The target was the chemotaxis protein CheX from Eubacteriales: MANALTEQEFLSISDQALRKITHHMGLVRLFSQQSESSEDMCTVYTTFEGDYQGSLILCMDTEFLLHLAQQVLDANDVTPQDMEDTAKEFFNVLCGNVSAGLHQSAGLSTRFRIPQFRCGPVAPVPEPGRVLFYTSCRQEGLQLIHYPLPLLKAL

The starting antibody Fv, numbered sequentially along its heavy (H:) and light (L:) chains, with unprefixed residues belonging to the target, was: VH: EVQLQQSGPGLVKPSQTLSLTCAISGDSVSNRYIRWNWIRQSPSRGLEWLGRTFYFSSWRNDYAVSVKSRITINPDTSKNQFSLQLNSVTPEDTAVYYCARGPGRSFRGGGGSGTDVWGQGTMVTVSS VL: QAVVTQPASVSGSPGQSITISCTGTSSDVGRYLTISWYQQHPGKAPKLIIYEDSKRASGISYRFSGSKSGNTASLTISGLQAEDEANYYCSSRKGGISFGGGTKVTVL

The two are predicted to dock like this:
Amino acid sequence: MANALTEQEFLSISDQALRKITHHMGLVRLFSQQSESSEDMCTVYTTFEGDYQGSLILCMDTEFLLHLAQQVLDANDVTPQDMEDTAKEFFNVLCGNVSAGLHQSAGLSTRFRIPQFRCGPVAPVPEPGRVLFYTSCRQEGLQLIHYPLPLLKAL
Amino acid sequence: EVQLQQSGPGLVKPSQTLSLTCAISGDSVSNRYIRWNWIRQSPSRGLEWLGRTFYFSSWRNDYAVSVKSRITINPDTSKNQFSLQLNSVTPEDTAVYYCARGPGRSFRGGGGSGTDVWGQGTMVTVSS
Amino acid sequence: QAVVTQPASVSGSPGQSITISCTGTSSDVGRYLTISWYQQHPGKAPKLIIYEDSKRASGISYRFSGSKSGNTASLTISGLQAEDEANYYCSSRKGGISFGGGTKVTVL
């Protein structure tokens, strides 16, 4: 991504996609609000390739991801593997919507790498990343981080 | 169009195993967005969910507490079916048994929280 | 565990509107859980009519509407017709499916 307009477009598309997906669930509302950092986070991320070569990182409060997995599986007893697979599916759909939005608004043909997942404190990304902050109705924090270059190593 | 076709015997003796099969057309038993349920109905208990099978990250089976010790639900991907086995039956297990398709919550299709397709029902009588 | 309750019966005259309530025994129904509604005619399998509190299933008449306020969901049938005479069940999902006891609708 080479200029500020394209970067703003990517952020807008990513925000719209995140809100659309959570609205489809009918059970998760996100508010644009900065939350406090947490050591108890899960992160899922990828790099787009093709006509756009930036990266998207979603950090979620572990409690948010736990609740999301419970709703997807309709069960209280979810495993760490269930949470990881939920996060990857959520992010895969998010990235698919971003890719479609880049094509519709800018004519860019893109694909993305297989999403990667980790838990733990939010890993630093090289500057200049842009961050959108969200809070759920349960005060669970999310961060959507845009990095305008490929991620060259695992976070 | 998705359809569910049930098969299995309608009369079972006490202490034996009730065994039913649900054949799926128009969908796959391994569809990760779908939950495959068994539900029964009797005058005394009304509609009662027994359990489900589905594939998400792996095959998962969830059973109602009331029957968990006696129930098994198995997918059969080669025949595109799923089955119900209920062991050690008593007359209290006499009911109409239904298989039912229910979309799970998904990030593509919203909440999807109804059982939208039902089998025709199988009346099972447990009698000596 | 979410359990829902329904009235045993409701009646109305042709052309009238009726409402069937479905009340959760815990606050989860009003907070996280969604309600579905089913219609069942004698000798038939249940048929999904409303899901996610208010969404109509495919092919269901606009005379059927669903809503939820607080911990109580409602199914409203407007323009009541003879064929609406059936049993109606609500359900919620919490680790499985929990059905209400059913409401017999009589068209007078």
């Amino acid at each position: 991504m080479a200029n500020a307009l394209t970067e703003q477009e990517f952020l807008s598309i990513s925000d719209q996609a995140l809100r659309k997906i959570t609205h489809h669930m009918g059970l998760v509302r996100l508010f644009s609000q900065q939350s406090e950092s947490s050591e108890d986070m899960c992160t899922v991320y990828t790099t787009f390739e093709g006509d756009y070569q930036g990266s998207l990182i979603l950090c979620m409060d572990t409690e948010f991801l736990l609740h999301l997995a419970q709703q997807v599986l309709d069960a209280n007893d979810v495993t760490p593997q269930d949470m990881e697979d939920t996060a990857k599916e959520f992010f895969n759909v998010l990235c698919g919507n971003v890719s479609a939005g880049l094509h519709q608004s800018a004519g860019l043909s893109t694909r993305f790498r297989i999403p990667q997942f980790r838990c733990g404190p939010v890993a630093p990304v090289p500057e200049p990343g842009r961050v959108l902050f969200y809070t759920s109705c349960r005060q669970e924090g999310l961060q959507l981080i845009h990095y305008p270059l490929p991620l060259l190593k695992a976070l | 169009e998705v359809q569910l076709q049930q098969s299995g015997p309608g009369l079972v003796k006490p202490s034996q195993t009730l065994s039913l099969t649900c054949a799926i057309s128009g969908d796959s038993v391994s569809n990760r967005y779908i939950r495959w349920n068994w539900i029964r109905q009797s005058p005394s208990r009304g509609l009662e969910w027994l359990g489900r099978t589905f594939y998400f990250s792996s095959w998962r089976n969830d059973y109602a507490v009331s029957v968990k010790s006696r129930i098994t639900i198995n997918p059969d991907t080669s025949k595109n079916q799923f089955s119900l086995q209920l062991n050690s039956v008593t007359p209290e297990d006499t009911a109409v048994y239904y298989c039912a398709r229910g979309p799970g919550r998904s990030f593509r299709g919203g909440g999807g929280s109804g059982t939208d397709v039902w089998g025709q029902g199988t009346m099972v009588t447990v009698s000596s | 565990q979410a359990v829902v309750t329904q009235p045993a019966s409701v009646s109305g005259s042709p052309g009238q509107s009726i409402t069937i309530s479905c009340t959760g025994t815990s606050s989860d129904v009003g907070r996280y859980l969604t309600i579905s509604w089913y219609q069942q005619h004698p000798g038939k399998a249940p048929k999904l009519i409303i899901y996610e509190d208010s969404k109509r299933a495919s092919g269901i008449s606009y005379r059927f509407s669903g809503s939820k306020s607080g911990n109580t969901a409602s199914l409203t049938i407007s323009g009541l017709q003879a064929e609406d005479e059936a049993n109606y069940y609500c359900s919620s999902r919490k680790g499985g499916i929990s059905f209400g006891g059913g409401t017999k609708v009589t068209v007078l």

All structures and binding effects described here were predicted by computation, not measured.

Introducing H:Gly111 to Pro lowered predicted affinity sharply. This CDR-H3 glycine had only grazed His24 and Met25, and the mutant could not be placed reliably on the target. Proline restricts the backbone, which may have disturbed the loop in this background. The starting Fv remained the working design.

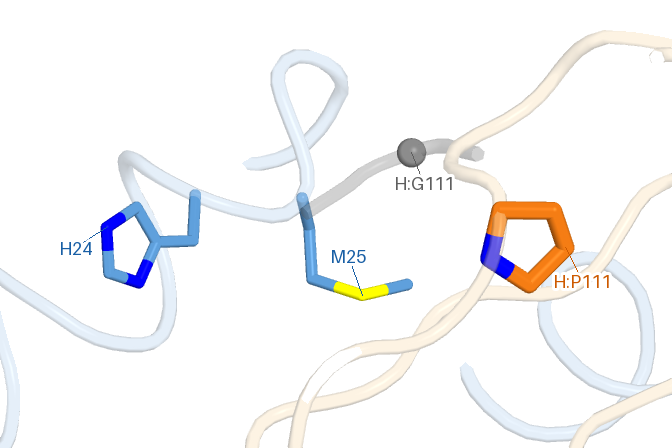
H:Gly111 to Pro, laid onto the earlier pose near His24 and Met25, with the old side chain gray, the new one orange and target residues blue. Dashes in these pictures mark polar contacts in a single prediction; the text counts only contacts that most of the models share.

With L:Lys94 to Arg and L:Gly95 to Asn, computed binding seemed stronger than for the working design. In CDR-L3, L:Arg94 touched Asp74 as lightly as the lysine had, and L:Asn95 retained a hydrogen bond from its backbone to Asp74. L:Gly96 gained such a bond, while H:Phe56 lost its packing against Thr86. A better fit to the target's Asp74 loop may explain the gain, though neither edit was isolated. Both were carried forward.

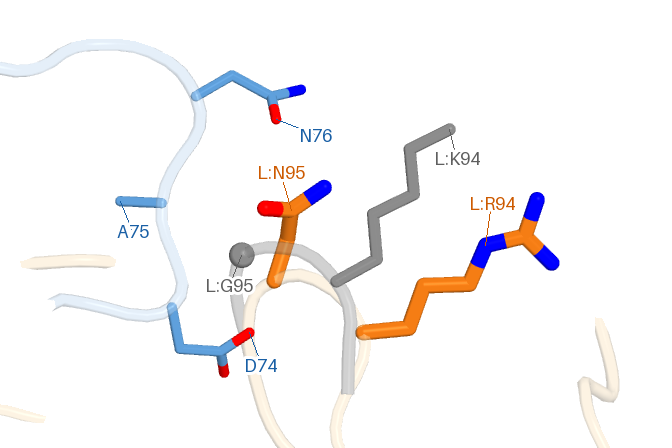
L:Gly95 to Asn and L:Lys94 to Arg beside Asp74, Ala75 and Asn76.

The mutant combining H:Arg32 to Lys and H:Ser58 to Arg was predicted to gain affinity. In CDR-H1, an arginine that had only brushed Asp85 and Glu89 gave way to a lysine salt-bridged to Glu89. In CDR-H2, where the serine had made no lasting contact, H:Arg58 bridged to Asp82 and Asp85. H:Arg60 also reached Asp85 and H:Phe56 packed against Thr86 and Glu89, although H:Ser57 and H:Arg60 gave up other contacts. Well-placed positive charges probably suited this acidic helix face, and both edits entered the working design.

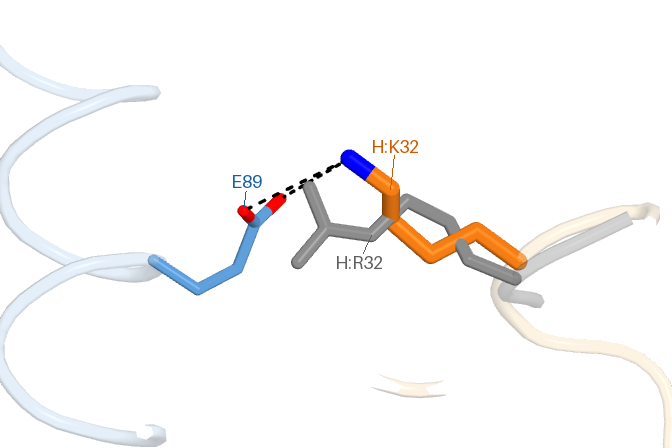
H:Arg32 to Lys beside Glu89, with the old binder laid onto the new pose.

H:Phe56 to Tyr was likely a setback for binding. The CDR-H2 phenylalanine had lain against Val72, Leu73, Asp85, Thr86 and Glu89, whereas tyrosine no longer packed on Asp85 or Thr86. The hydrogen bonds from H:Tyr33 to Glu89 and H:Arg105 to Gln71 also disappeared, as did the bridge from H:Arg58 to Asp85. The added hydroxyl apparently fitted poorly in this partly hydrophobic site, and the edit was dropped.

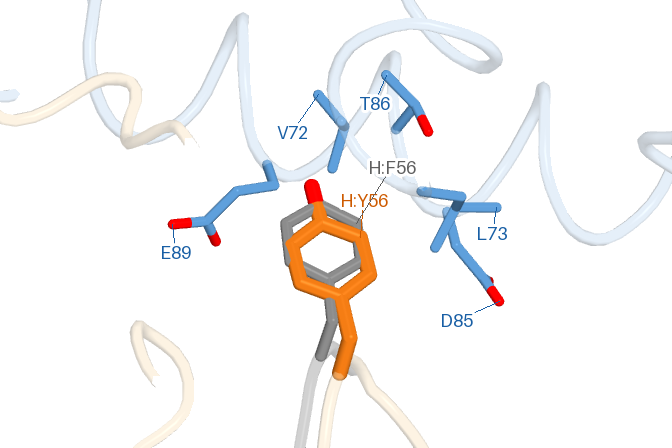
H:Phe56 to Tyr among Val72, Leu73, Asp85, Thr86 and Glu89.

Next to the working design, the mutant pairing H:Phe56 to Tyr with H:Arg108 to His was predicted to bind worse. Tyrosine again lost Asp85 and Thr86, and H:Arg105 again released Gln71. In CDR-H3, histidine packed on Val93 as arginine had. The tyrosine alone could account for the decline, and neither edit was kept.

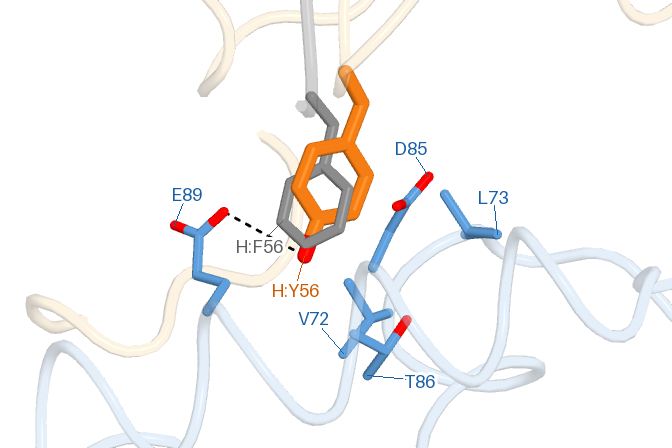
H:Phe56 to Tyr, from the double mutant, with Val72, Leu73, Asp85, Thr86 and Glu89.

Introducing H:Arg108 to Glu raised predicted affinity. Both side chains packed on Val93, so the contacts did not explain the gain. Reversing the charge might have eased repulsion within an arginine-rich binding site, while the methylene groups of glutamate still covered the valine. This mutant became the working design.

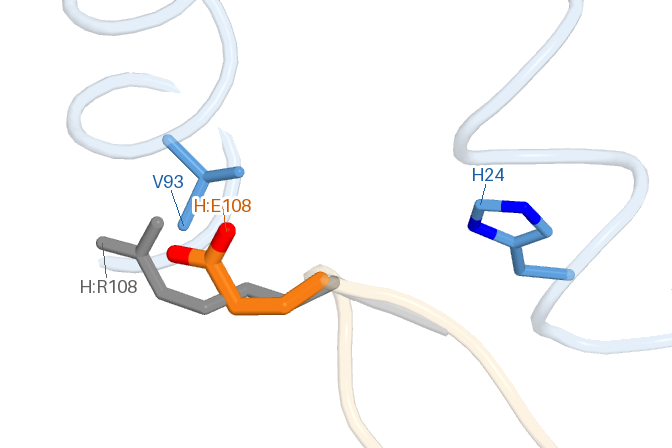
H:Arg108 to Glu near His24 and Val93.

With L:Leu33 to Asp and L:Arg93 to Gln, computed binding seemed about level with the working design. Position 33 in CDR-L1 made no stable target contact in either form, and glutamine in CDR-L3 skimmed Asp74 just as arginine had. These positions appeared peripheral in this background, and the edits were not retained.

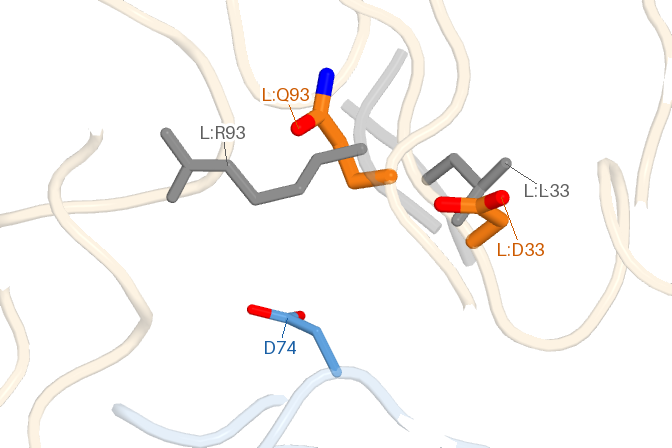
L:Arg93 to Gln and L:Leu33 to Asp, shown with Asp74.

The mutant carrying H:Arg105 to Ala and H:Gly111 to Pro was expected to lose affinity. The CDR-H3 arginine had packed on Met25 and hydrogen-bonded to Gln71, but alanine, short and nonpolar, met only Val72. H:Phe107 lost Leu68, though L:Gly96 gained a backbone bond to Asp74. Position 111 had no persistent contact before or after. A pose was found this time, so proline there did not always prevent docking. Either edit could have caused the loss, and both were discarded.

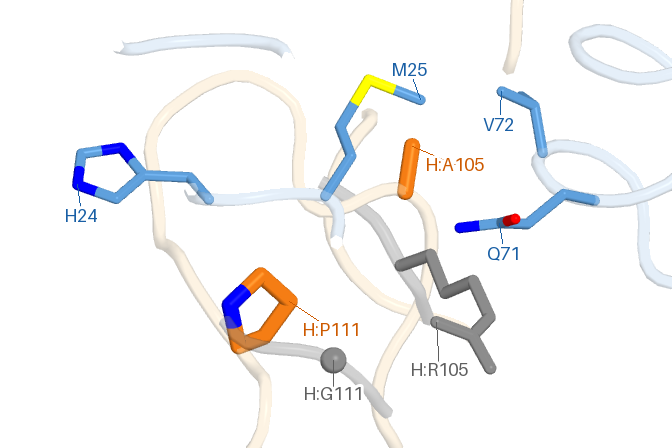
H:Arg105 to Ala and H:Gly111 to Pro with His24, Met25, Gln71 and Val72.

H:Arg35 to Tyr together with L:Gly96 to Arg was likely a major setback for binding. The CDR-H1 arginine had donated a hydrogen bond to the Val72 backbone, and the CDR-L3 glycine had sat at the edge of Asp74. No dependable pose emerged. The new side chains may have fitted badly around the target's loop, but their effects could not be separated. The working design was unchanged.

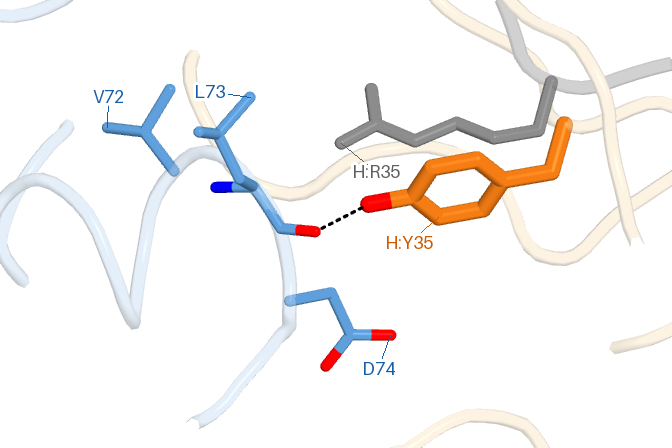
H:Arg35 to Tyr near Val72, Leu73 and Asp74.

Relative to the working design, the mutant with H:Tyr33 to Phe and H:Phe107 to Pro was predicted to bind about equally well. Without its hydroxyl, CDR-H1 residue 33 exchanged a hydrogen bond to Glu89 for packing on Met25 and Val93. In CDR-H3, proline kept Ile21, Met25 and Val93 and hydrogen-bonded through its backbone to His24, but lost Leu68, Val72, Glu89 and Phe90. H:Glu108 left Val93, while H:Arg105 gained contacts with the Gln71 backbone, Val72 and Asp74. The rearrangement seemed to offset the missing aromatic ring, but it was not adopted.

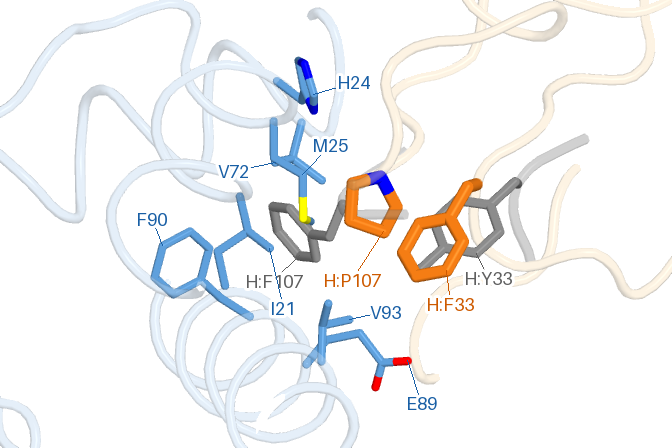
H:Phe107 to Pro and H:Tyr33 to Phe with Ile21, His24, Met25, Val72, Glu89, Phe90 and Val93.

Introducing H:Phe56 to Leu and H:Glu108 to Asp lowered predicted affinity greatly. In place of the ring's broad packing, leucine made only glancing contact with Val72, Leu73 and Glu89. Aspartate, a methylene shorter than glutamate, stopped packing on Val93 and merely brushed it and His24. Each edit preserved general chemical character while shrinking the side chain, which suggested that reach and shape mattered at one or both sites. Neither was kept.

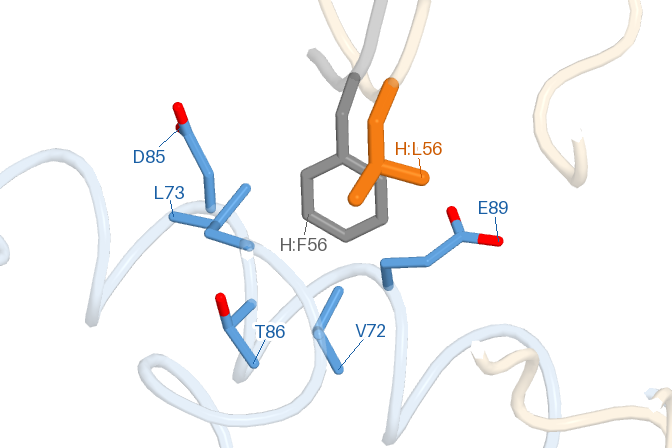
H:Phe56 to Leu among Val72, Leu73, Asp85, Thr86 and Glu89.

With H:Ser106 to Met and L:Tyr32 to Trp, computed binding seemed weaker than for the working design. The CDR-H3 serine had scarcely met His24 and Met25, whereas methionine packed on Met25, Val72, Glu89 and Phe90. However, H:Phe107 lost Ile21 and Met25, and H:Arg58 lost its bridge to Asp85. In CDR-L1, tryptophan extended the tyrosine's faint contact with Arg138 to Leu27 and Gln71. Methionine may have competed with its neighbour for the same hydrophobic surface. The pair was set aside.

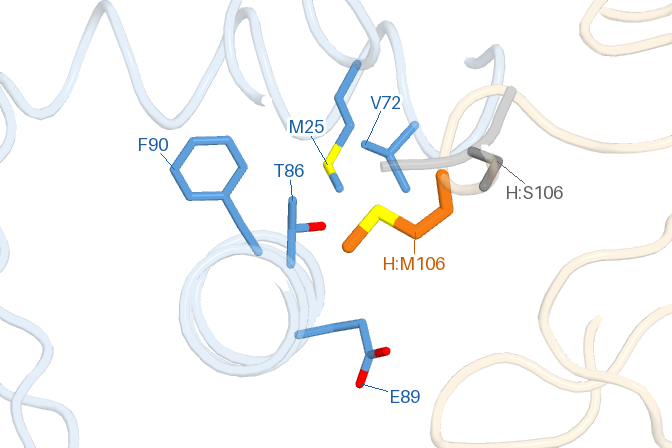
H:Ser106 to Met with Met25, Val72, Thr86, Glu89 and Phe90.

The mutant bearing H:Arg35 to Gln and H:Ser57 to Tyr was predicted to lose affinity. Glutamine gave up the arginine's bond to the Val72 backbone and found no replacement. In CDR-H2, tyrosine widened the serine's packing from Asp85 to Lys88 and Glu89, while H:Lys32 stopped packing on Glu89. Gains at H:Arg52, H:Phe107 and L:Asn95 evidently did not compensate. The vacated contact or crowding near Glu89 could have been responsible, and the working design stood.

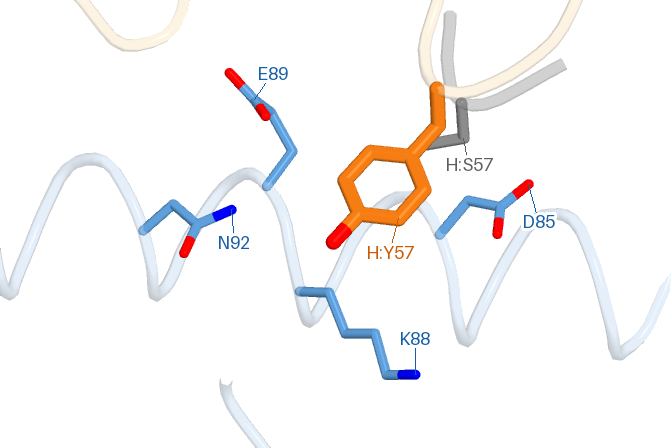
H:Ser57 to Tyr beside Asp85, Lys88, Glu89 and Asn92.

H:Phe54 to Met combined with H:Arg60 to Gly was likely a severe setback for binding. Both original CDR-H2 residues had packed on Leu73, and the arginine had also bridged to Asp82 and Asp85. The mutant yielded no credible pose. Glycine could supply neither charge nor side-chain packing, a plausible cause, although the lost ring may have contributed. Both edits were rejected.

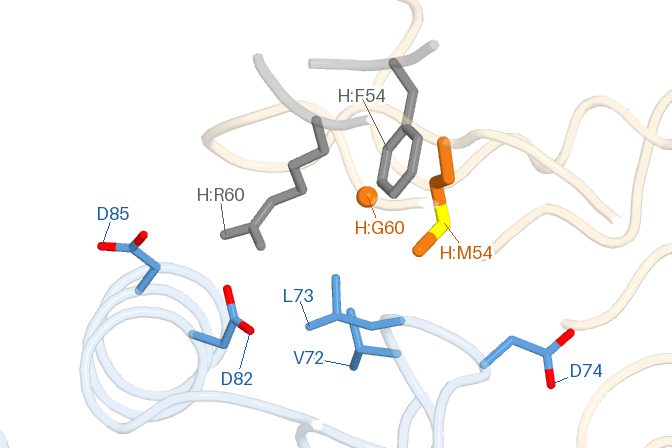
H:Arg60 to Gly and H:Phe54 to Met with Val72, Leu73, Asp74, Asp82 and Asp85.

Against the working design, the mutant with H:Phe56 to Gly and L:Arg93 to Gly was predicted to bind far worse. Its position on the target could not be established. L:Arg93 had only skimmed Asp74 and had tolerated glutamine, so removing the ring that spanned Val72, Leu73, Asp85, Thr86 and Glu89 was the likelier cause, though added CDR-L3 flexibility could not be excluded. Neither edit was carried forward.

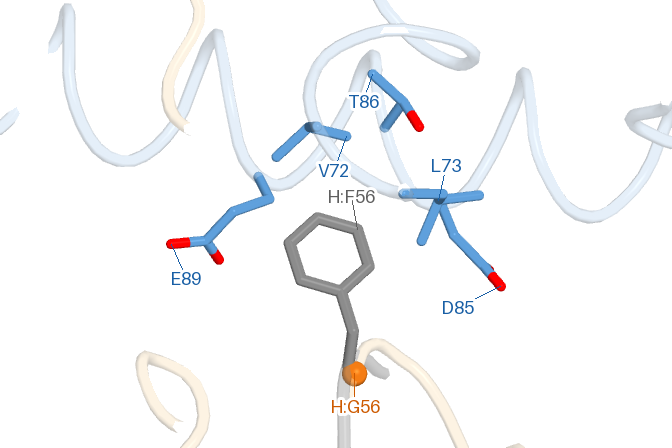
H:Phe56 to Gly, laid onto the earlier pose, with Val72, Leu73, Asp85, Thr86 and Glu89.

Introducing H:Arg35 to His and L:Gly96 to Tyr left predicted affinity about unchanged. Histidine traded the bond to the Val72 backbone for packing on Asp74. Where glycine had lightly touched Asp74, tyrosine formed a backbone-to-backbone hydrogen bond with it and packed on Ala75. H:Arg35 was thus replaceable, and position 96 could accept bulk, perhaps because the new loop contacts balanced the loss. The working design was retained.

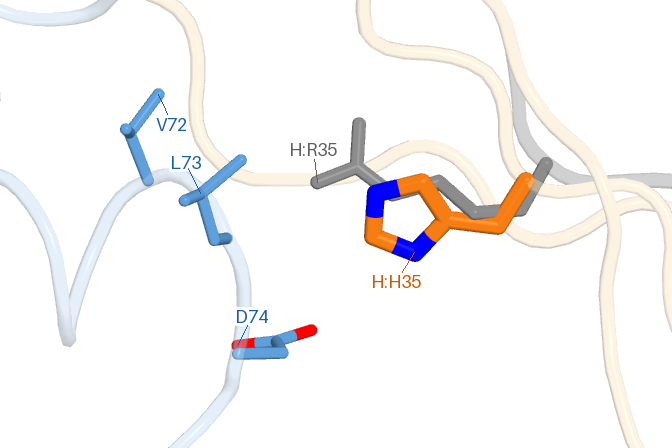
H:Arg35 to His near Val72, Leu73 and Asp74.

With H:Arg60 to Ser and L:Tyr32 to Arg, computed binding seemed far weaker than for the working design. No trustworthy pose was obtained. Serine, short and uncharged, could hardly replace the arginine's packing on Leu73 or its bridges to Asp82 and Asp85, echoing the mutant with glycine there. The new CDR-L1 arginine might also have been repelled by Arg138, which the tyrosine had grazed. Both edits were dropped.

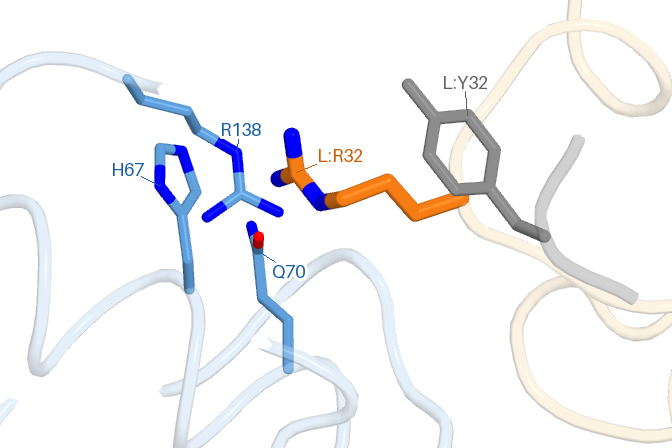
L:Tyr32 to Arg near His67, Gln70 and Arg138.

The best design carried H:Arg32 to Lys, H:Ser58 to Arg, H:Arg108 to Glu, L:Lys94 to Arg and L:Gly95 to Asn. It had a confidently modelled interface and was predicted to bind far better than the starting Fv.

Its sequence was: VH: EVQLQQSGPGLVKPSQTLSLTCAISGDSVSNKYIRWNWIRQSPSRGLEWLGRTFYFSRWRNDYAVSVKSRITINPDTSKNQFSLQLNSVTPEDTAVYYCARGPGRSFEGGGGSGTDVWGQGTMVTVSS VL: QAVVTQPASVSGSPGQSITISCTGTSSDVGRYLTISWYQQHPGKAPKLIIYEDSKRASGISYRFSGSKSGNTASLTISGLQAEDEANYYCSSRRNGISFGGGTKVTVL

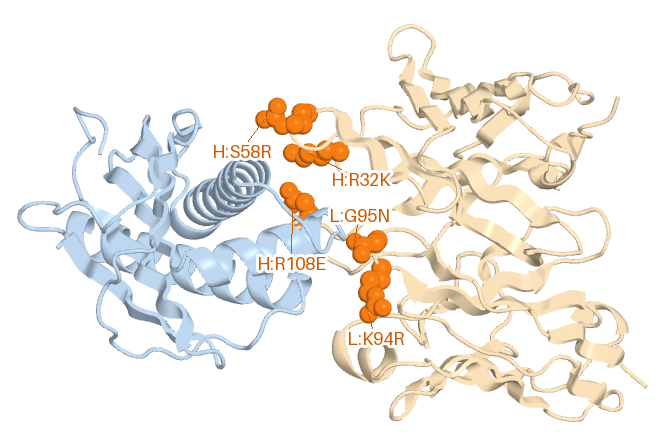
The final complex, with the target pale blue, the binder pale orange and side chains that differ from the start as orange spheres.

The predictions favored a binder that met the acidic helix face of CheX with long, positive side chains: H:Lys32 at Glu89, H:Arg58 at Asp85, and H:Arg60 at Asp82 and Asp85. Beside these, they favored phenylalanine at H:56, over Val72, Leu73 and Thr86, with H:Phe54 also covering Leu73. H:Phe107 occupied the hydrophobic patch of Ile21, Met25, Leu68, Val72, Phe90 and Val93, although proline served comparably when accompanied by H:Phe33. At H:108, against Val93, glutamate was preferred to arginine, so positive charge was not useful everywhere. Polar groups held the region from Gln71 to Asn76, with H:Arg105 at Gln71, H:Arg35 at the Val72 backbone, H:Arg52 at Asp74 and L:Asn95 at the Asn76 backbone.

The clearest thing to avoid was replacing H:Phe56, since every mutant that did so was predicted to bind more weakly. On the evidence of paired edits, the predictions also disfavored shortening H:Arg60, H:Arg105 or H:Glu108, and adding bulk at H:57 or H:106, where new contacts came with the loss of established ones.